Mutating a nanobody against ribosomal protein bS6

The site on small ribosomal subunit protein bS6 from Alphaproteobacteria posed a problem of mixed chemistry. Its strands displayed aliphatic and aromatic side chains among charged ones, and its loops exposed backbone groups. A binder had to cover the nonpolar surface while supplying partners for any polar atoms it cut off from water. All structures and binding outcomes here were computed, not measured.

Target sequence: MPLYESVIICRQDITKNQLDNIISEFKNLIENENGKILTEEYWGLKNLAYEISKNKKAHYSFIVLETLPEKIDEYERKLRLHEDIIRFMTVRIKSFDGKQSIMIDSNNNEVN

Starting nanobody: EVQLVESGGGLVQAGGSLRLSCVASGITGDPSLQAWYRQPPGNERDWVATIYYDIPMYADSVKGRFTVSRDNAKNTLYLQMNSLEPEDTATYYCWDYRNQIWGQGTLVTVSS

Predicted complex (target, then binder):
Amino acid sequence: MPLYESVIICRQDITKNQLDNIISEFKNLIENENGKILTEEYWGLKNLAYEISKNKKAHYSFIVLETLPEKIDEYERKLRLHEDIIRFMTVRIKSFDGKQSIMIDSNNNEVN
Amino acid sequence: EVQLVESGGGLVQAGGSLRLSCVASGITGDPSLQAWYRQPPGNERDWVATIYYDIPMYADSVKGRFTVSRDNAKNTLYLQMNSLEPEDTATYYCWDYRNQIWGQGTLVTVSS
Repeated sequence: MPLYESVIICRQDITKNQLDNIISEFKNLIENENGKILTEEYWGLKNLAYEISKNKKAHYSFIVLETLPEKIDEYERKLRLHEDIIRFMTVRIKSFDGKQSIMIDSNNNEVN
Repeated sequence: EVQLVESGGGLVQAGGSLRLSCVASGITGDPSLQAWYRQPPGNERDWVATIYYDIPMYADSVKGRFTVSRDNAKNTLYLQMNSLEPEDTATYYCWDYRNQIWGQGTLVTVSS
């Protein structure tokens, strides 16, 4: 089954609990169709390059998932309709080595 | 072997501009995520900016002044730094998620 990276960008005014519920909804959508979630990362509340729908910041979530290409169309359709999601990107990748990113919070400063 | 080499650092007066480059060699395929960090003298390495495909992210301290971009044909990550301040003085490093590697850094000195 193909692998995908999925970035979900949510409006700044939601709480972390609301974000967790949104992310769980989309993870369940994949898992209920016999897909797999390989990793999930929260990158934090980050500045946008420009204002989107009156947001100057947004919540960034990153997911690596495994599913069939035809299931991605429905996944993206539901992402597009969600009122709290202001941007998303889904990219097919060739492989995933299981390593986490160092994105953006204190975890990204492991260089000594 | 994969290597990252930063360049473009130097001495610049406050209010000036510099463009940093990070050239990647030995990388195959598209990078998903690459980032700029900086280490001010005597301090820890701090996050500056990240680009995920075409989605940039910025630290609060550089938003509106710095622009991260990438040219995949040249395997080069860029940081355009405008309106430089003495507090931007640091060694600037690039980082690549897929290979989990850092460059060796390029020194930026901003004089008042």

Numbering ran sequentially along each chain and followed no antibody convention. Each mutant was made from the current lead, initially the starting nanobody, and compared with it.

1. Y97L replaced a CDR3 tyrosine that hydrogen-bonded to the backbone of target Lys99 and rested against Ser101. With the mutation introduced, predicted affinity fell. The mutant could not be placed reliably on the target, so its contacts were unknown. Leucine has neither a ring nor a hydroxyl, and either loss may have mattered.

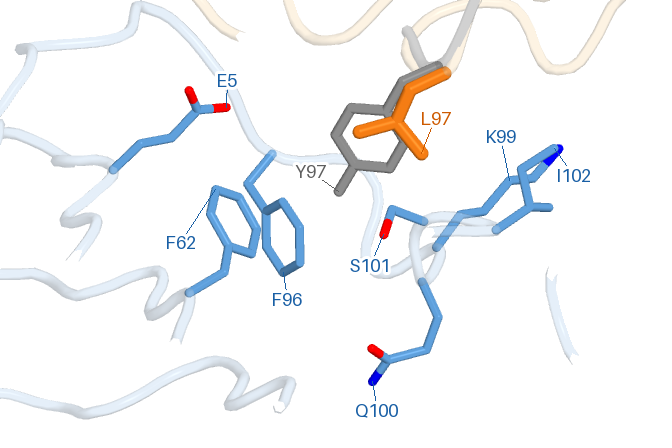
Y97L overlaid on the lead's pose near target Lys99 and Ser101, with the old side chain gray, the new one orange and target residues blue. These views use one predicted model apiece and draw its polar contacts as dashes; the text goes by what most predictions agree on, which may be fewer bonds.

2. Y52G removed a CDR2 side chain that hydrogen-bonded to target Glu5 and lay against Val7, Trp43, Phe62 and Met89. Judged against the current lead, the modelled hold was looser. No dependable binding geometry emerged. Glycine presumably left the nonpolar patch uncovered and deprived Glu5 of a partner.

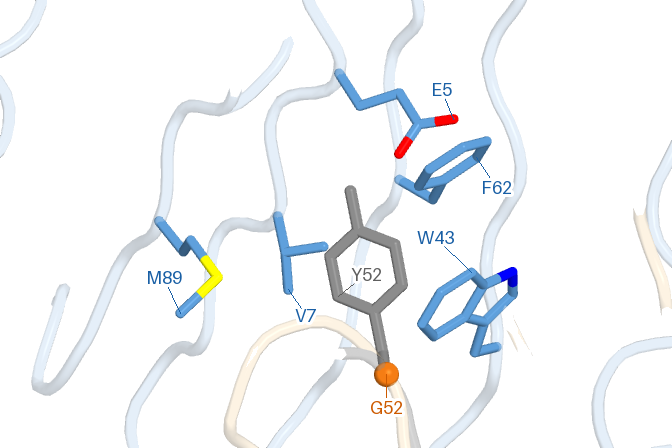
Y52G overlaid on the lead's pose, with target Glu5, Val7, Trp43, Phe62 and Met89.

3. I55T/P56L/R98L altered CDR2 and CDR3 together. Binder Ile55 had touched target Ile9, Arg87 and Met89, Pro56 had touched target Ala49, and Arg98 had formed a salt bridge with target Glu5. The complex was predicted to be less stable, and its arrangement was uncertain. Lost nonpolar surface or lost charge pairing could have been responsible.

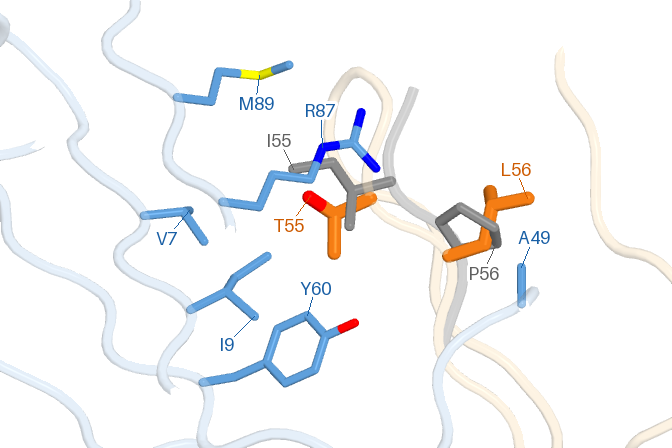
I55T/P56L overlaid on the lead's pose, near target Ile9, Ala49, Arg87 and Met89.

4. Y58M changed a CDR2 residue whose backbone hydrogen-bonded to target Asn47. Computed affinity rose, and this mutant became the current lead. Met58 kept the same bond, which needs no particular side chain, so the contacts did not explain the gain.

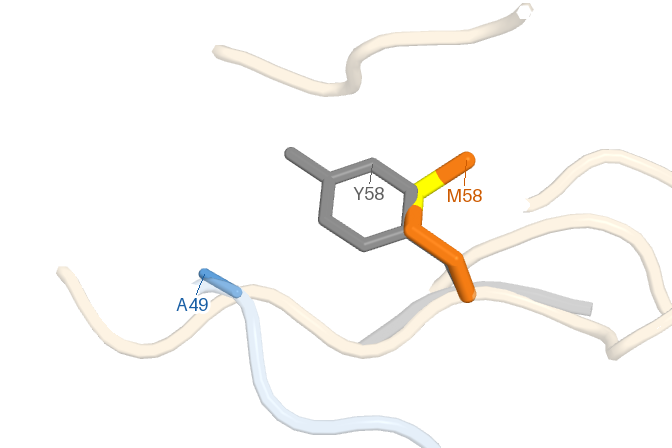
Y58M beside target Ala49.

5. Y97R replaced the CDR3 tyrosine, which in the new lead touched target Phe62, Gln100 and Ser101 and still bonded to the Lys99 backbone. The predicted hold was far looser, and no trustworthy pose was found. Arginine can donate hydrogen bonds, but its flexible, charged side chain was probably a poor substitute for a ring beside Phe62.

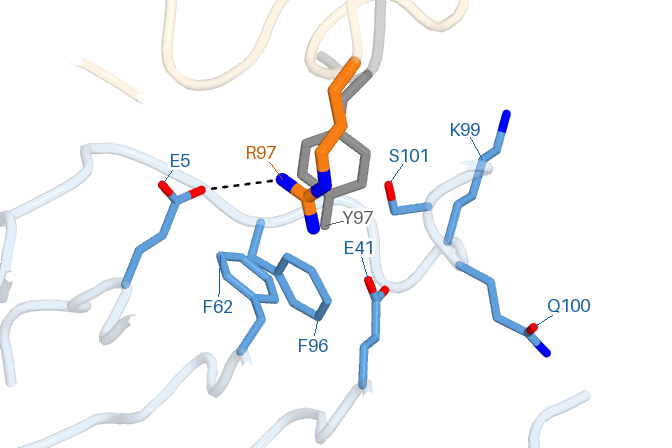
Y97R with target Phe62, Lys99, Gln100 and Ser101.

6. S32Y enlarged a CDR1 serine that only grazed target Glu5. With this mutation, the complex was expected to be much less stable. The new ring could not be located with confidence. There may have been too little room for it, whether against the target or within the binder's own loop.

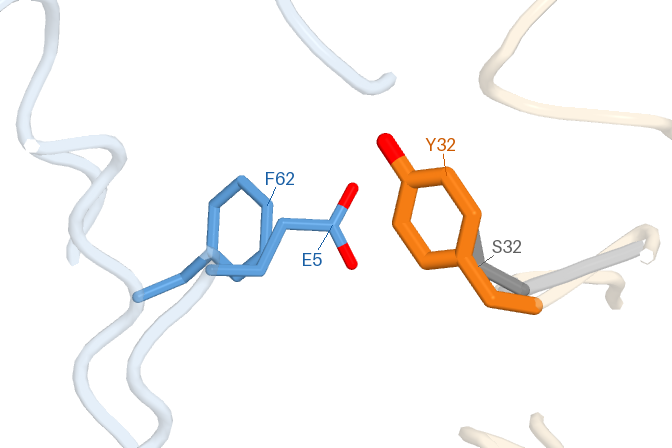
S32Y overlaid on the lead's pose, near target Glu5 and Phe62.

7. Y97W put a larger aromatic group in place of the tyrosine that spanned target Phe62 and the Lys99 to Ser101 loop. Predicted affinity fell. Trp97 still met Phe62 and Ser101 but lost the Lys99 hydrogen bond and the contact with target Gln100. The binder's own Gln100 also lost its bond to that residue's backbone. Aromatic packing alone apparently did not secure the loop.

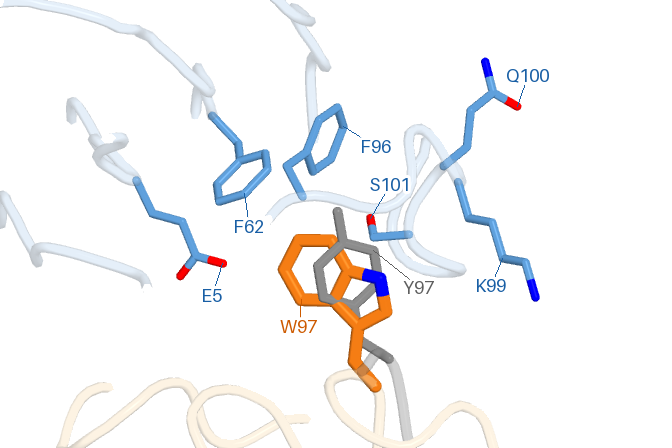
Y97W with target Phe62, Lys99, Gln100 and Ser101.

8. S32I/I55V/R98E changed the serine near target Glu5, the isoleucine against target Ile9, Arg87 and Met89, and the arginine paired with Glu5. Relative to the current lead, the modelled hold was far looser, with no reliable structure to inspect. Repulsion between binder Glu98 and target Glu5 was plausible, although the other mutations could also have contributed.

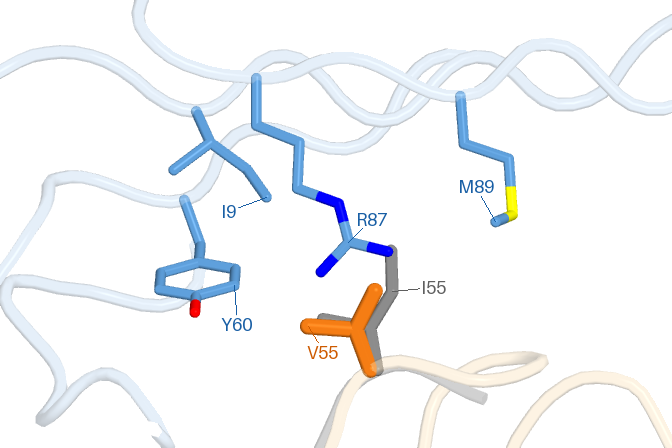
I55V overlaid on the lead's pose, with target Ile9, Tyr60, Arg87 and Met89.

9. S32D put a carboxylate on the CDR1 position that brushed target Glu5. The computed complex was much less stable, and its contacts could not be assigned. Like charges may have repelled, but the earlier result with neutral tyrosine suggested that charge was not the whole cause.

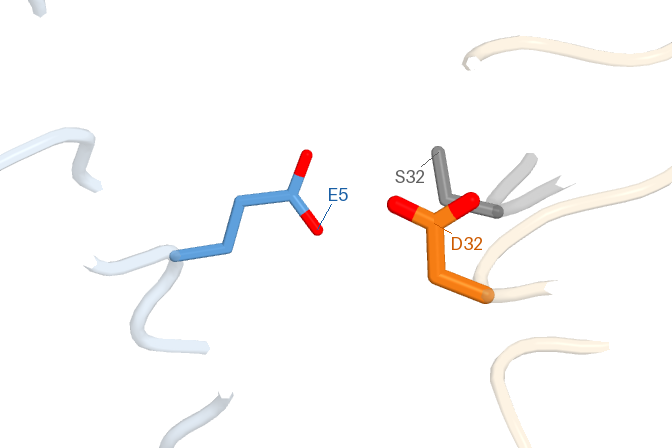
S32D beside target Glu5.

10. S32N gave the same serine, at the fringe of target Glu5, a neutral amide in place of its hydroxyl. Predicted affinity fell sharply, again without a credible pose. Since aromatic, acidic and amide replacements all fared badly, serine's small size or its hydroxyl probably supported the local loop shape.

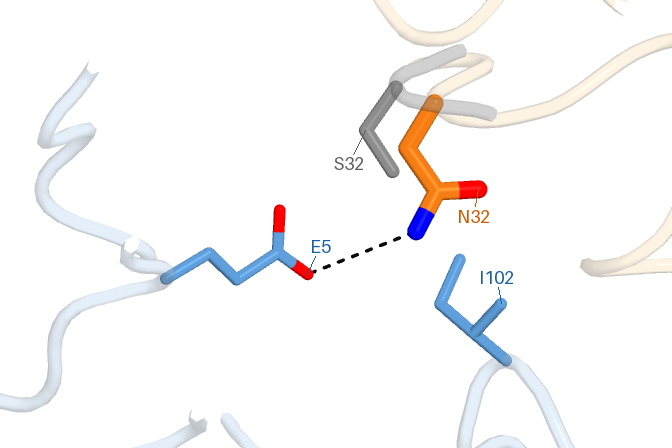
S32N with target Glu5 and Ile102.

11. Y52E substituted an acid for the CDR2 tyrosine that bonded to target Glu5 and covered the patch around Val7 and Met89. The mutant's predicted hold was far looser than the lead's. Its placement remained unresolved. In the lead's geometry, a negative charge would have sat on nonpolar surface next to another acid, which might explain why the penalty was so large.

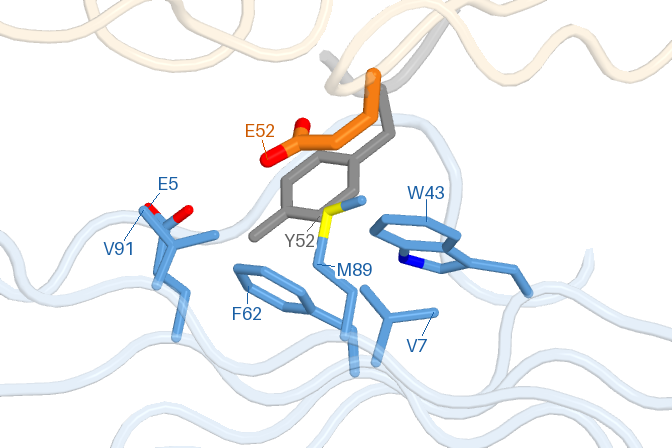
Y52E overlaid on the lead's pose, near target Glu5, Val7, Phe62 and Met89.

12. L33E/Y53L/D54Q spanned CDR1 and CDR2. Binder Leu33 had touched target Trp43 and Met103, Tyr53 had covered target Met89 and Val91, and Asp54 had formed a salt bridge with target Arg87. The complex was expected to be less stable. The binder adopted a different pose, with Glu33 hydrogen-bonded to target Tyr50 and Gln54 against target Ala49. Leu53 lay among target Ile9, Tyr50, Ile52, Tyr60 and Arg87, its backbone bonded to Tyr60. These contacts apparently did not make up for the original arrangement.

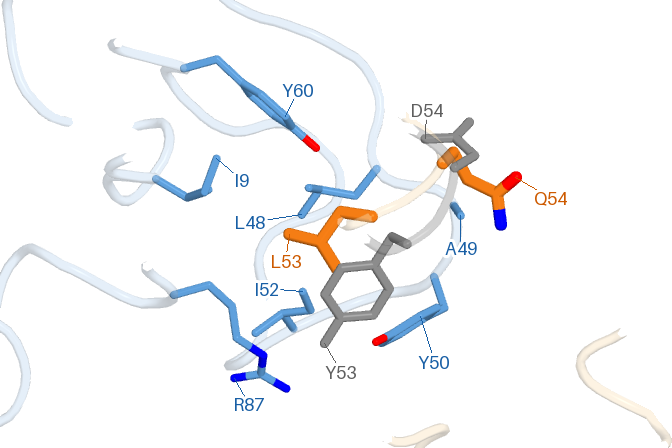
Y53L/D54Q with the old binder overlaid on the new pose, near target Ile9, Ala49, Tyr50, Tyr60 and Arg87.

13. M57W replaced a CDR2 methionine lodged against target Trp43, Lys46 and Tyr60. With tryptophan introduced, computed affinity dropped steeply. No well-defined complex resulted. The rigid indole was probably too bulky for a space that had accommodated an aliphatic chain.

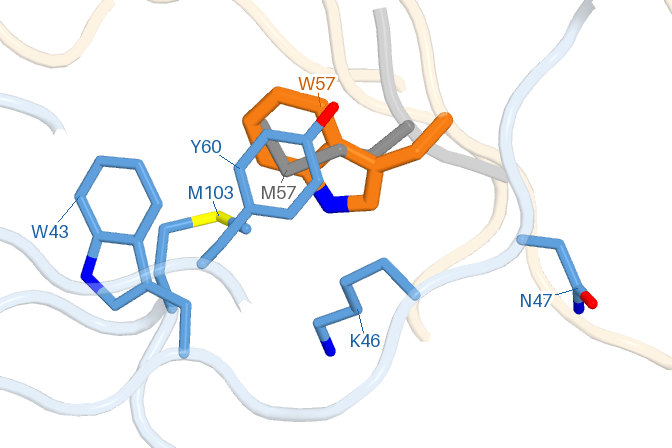
M57W among target Trp43, Lys46 and Tyr60.

14. P56L, this time alone, replaced the CDR2 proline that touched target Ala49. The modelled hold was firmer, and the mutant became the current lead, carrying Y58M with it. Leu56 still touched Ala49, while binder Leu33 lost contact with target Met103 and binder Tyr52 with target Trp43. The contacts offered no clear reason for the gain, though removing proline may have relaxed the loop. The result suggested that the loss in mutant 3 had involved I55T, R98L or both.

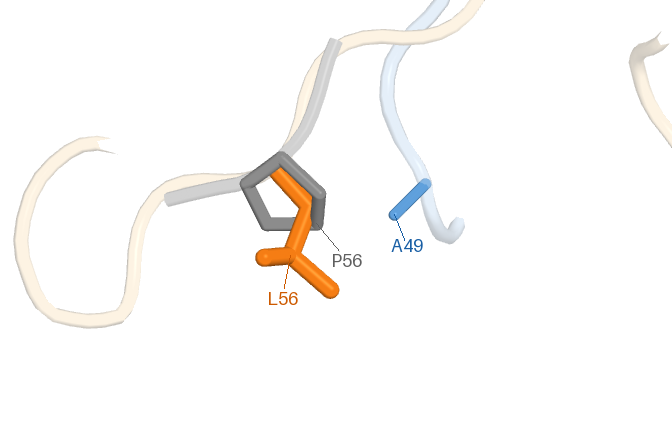
P56L beside target Ala49.

15. L33Y enlarged a CDR1 leucine that now touched only target Trp43. The complex was predicted to be less stable. Tyr33 retained Trp43, reached target Ser101 and Met103, and hydrogen-bonded to Ser101. The added contacts did not account for the decline, which may have reflected the cost of fitting a larger, more polar group.

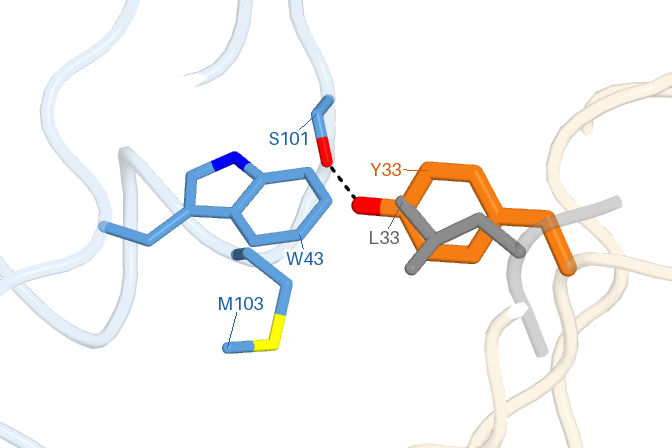
L33Y with target Trp43, Ser101 and Met103.

16. S32K/Y52M/Y97I altered every CDR. Binder Ser32 had skimmed target Glu5, Tyr52 had bonded to Glu5 and covered target Val7 and Met89, and Tyr97 had engaged target Phe62, Ser101 and the Lys99 backbone. Predicted affinity fell greatly, and the pose was indeterminate. Both tyrosine hydroxyls were gone and position 32 was larger, but these effects could not be separated.

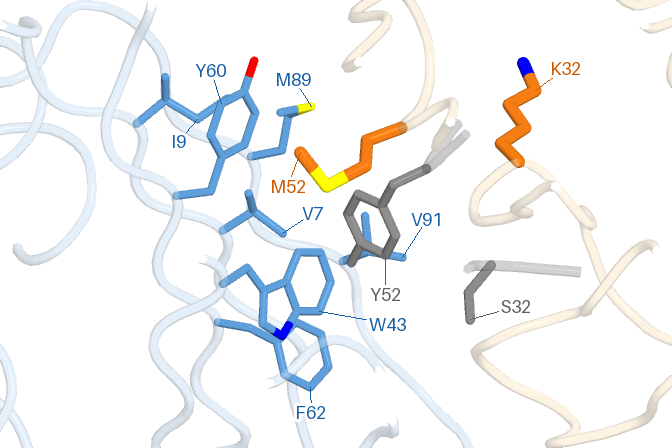
S32K/Y52M near target Val7, Trp43, Phe62 and Met89.

17. P31L/M57I/M58Y changed a CDR1 proline with no consistent target contact, the methionine against target Trp43 and Tyr60, and the methionine whose backbone bonded to target Asn47. Judged against the current lead, the predicted hold was firmer, and all three mutations were carried forward. Leu31 found no lasting partner, Ile57 touched target Lys46 as well as Trp43 and Tyr60, and the restored Tyr58 kept the backbone bond. Binder Lys63 gained a hydrogen bond to the backbone of target Leu48, while Leu56 left target Ala49. Isoleucine may have fitted better, but no mutation could be credited alone.

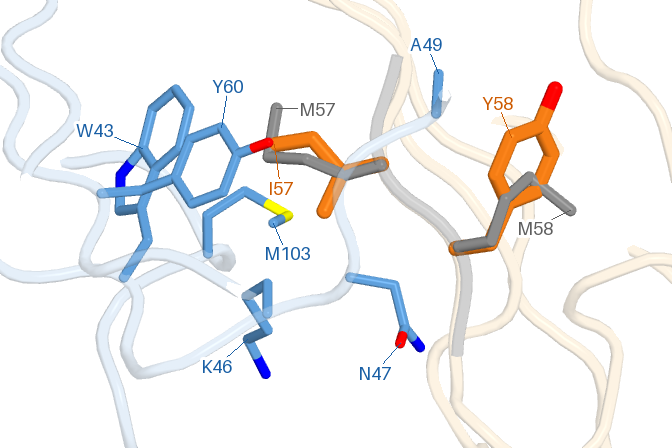
M57I/M58Y with target Trp43, Lys46, Asn47 and Tyr60.

18. Y97F removed only the hydroxyl from the tyrosine that bonded to the target Lys99 backbone and touched Phe62, Gln100 and Ser101. The computed complex was much less stable. The pose shifted, and Phe97 lay against target Ile102 and Met103. Binder Ile55 and Leu56 gained contact with target Tyr60 and Ala49, respectively, but binder Leu33, Trp47 and Tyr52 parted from target Trp43, Met103 and Phe62. The hydroxyl therefore seemed to anchor the ring and help align the wider interface.

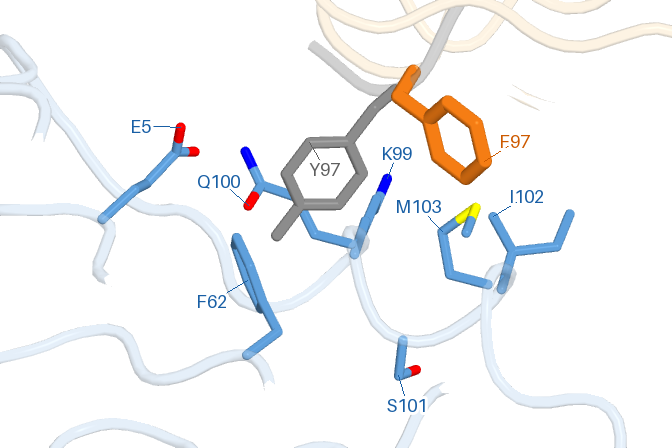
Y97F with target Phe62, Lys99, Ile102 and Met103.

The best design was mutant 17, which differed from the start by P31L/P56L/M57I, position 58 having returned to tyrosine. It was predicted to bind far better than the starting nanobody, and its interface was modelled with moderate confidence.

Final sequence: EVQLVESGGGLVQAGGSLRLSCVASGITGDLSLQAWYRQPPGNERDWVATIYYDILIYADSVKGRFTVSRDNAKNTLYLQMNSLEPEDTATYYCWDYRNQIWGQGTLVTVSS

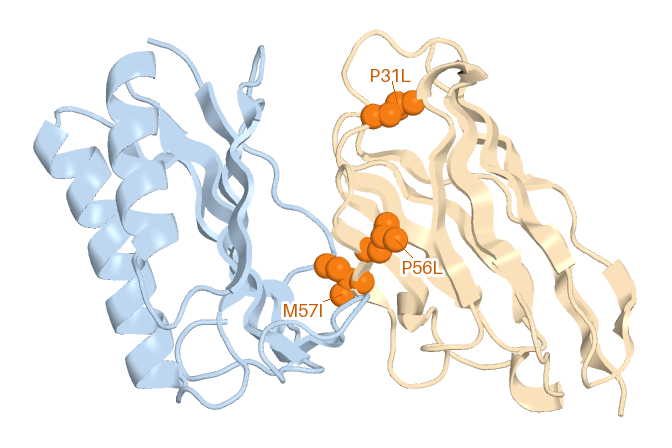
The final complex, with the target pale blue, the binder pale orange and the P31L/P56L/M57I side chains as orange spheres.

Overall, the predictions favored tyrosines at binder positions 52 and 97, each combining ring packing with a hydrogen bond, to target Glu5 and the Lys99 backbone respectively. They also favored serine at 32, leucine at 33 and 56, and a medium-sized nonpolar residue at 57 against target Trp43 and Tyr60. Position 58, which bonded through its backbone, accepted methionine or tyrosine.

The favored models kept binder Tyr53 and Ile55 over target Met89, with salt bridges from binder Asp54 to target Arg87 and from binder Arg98 to target Glu5, although these positions were changed only in combination. Untested framework residues also took part: Tyr37 and Trp102 met target Ile102, and Asp60 paired with target Lys57. The predictions argued against enlarging position 32, placing aromatic bulk at 33 or 57, bringing acids near target Glu5, or replacing either anchoring tyrosine, even with another aromatic residue at 97.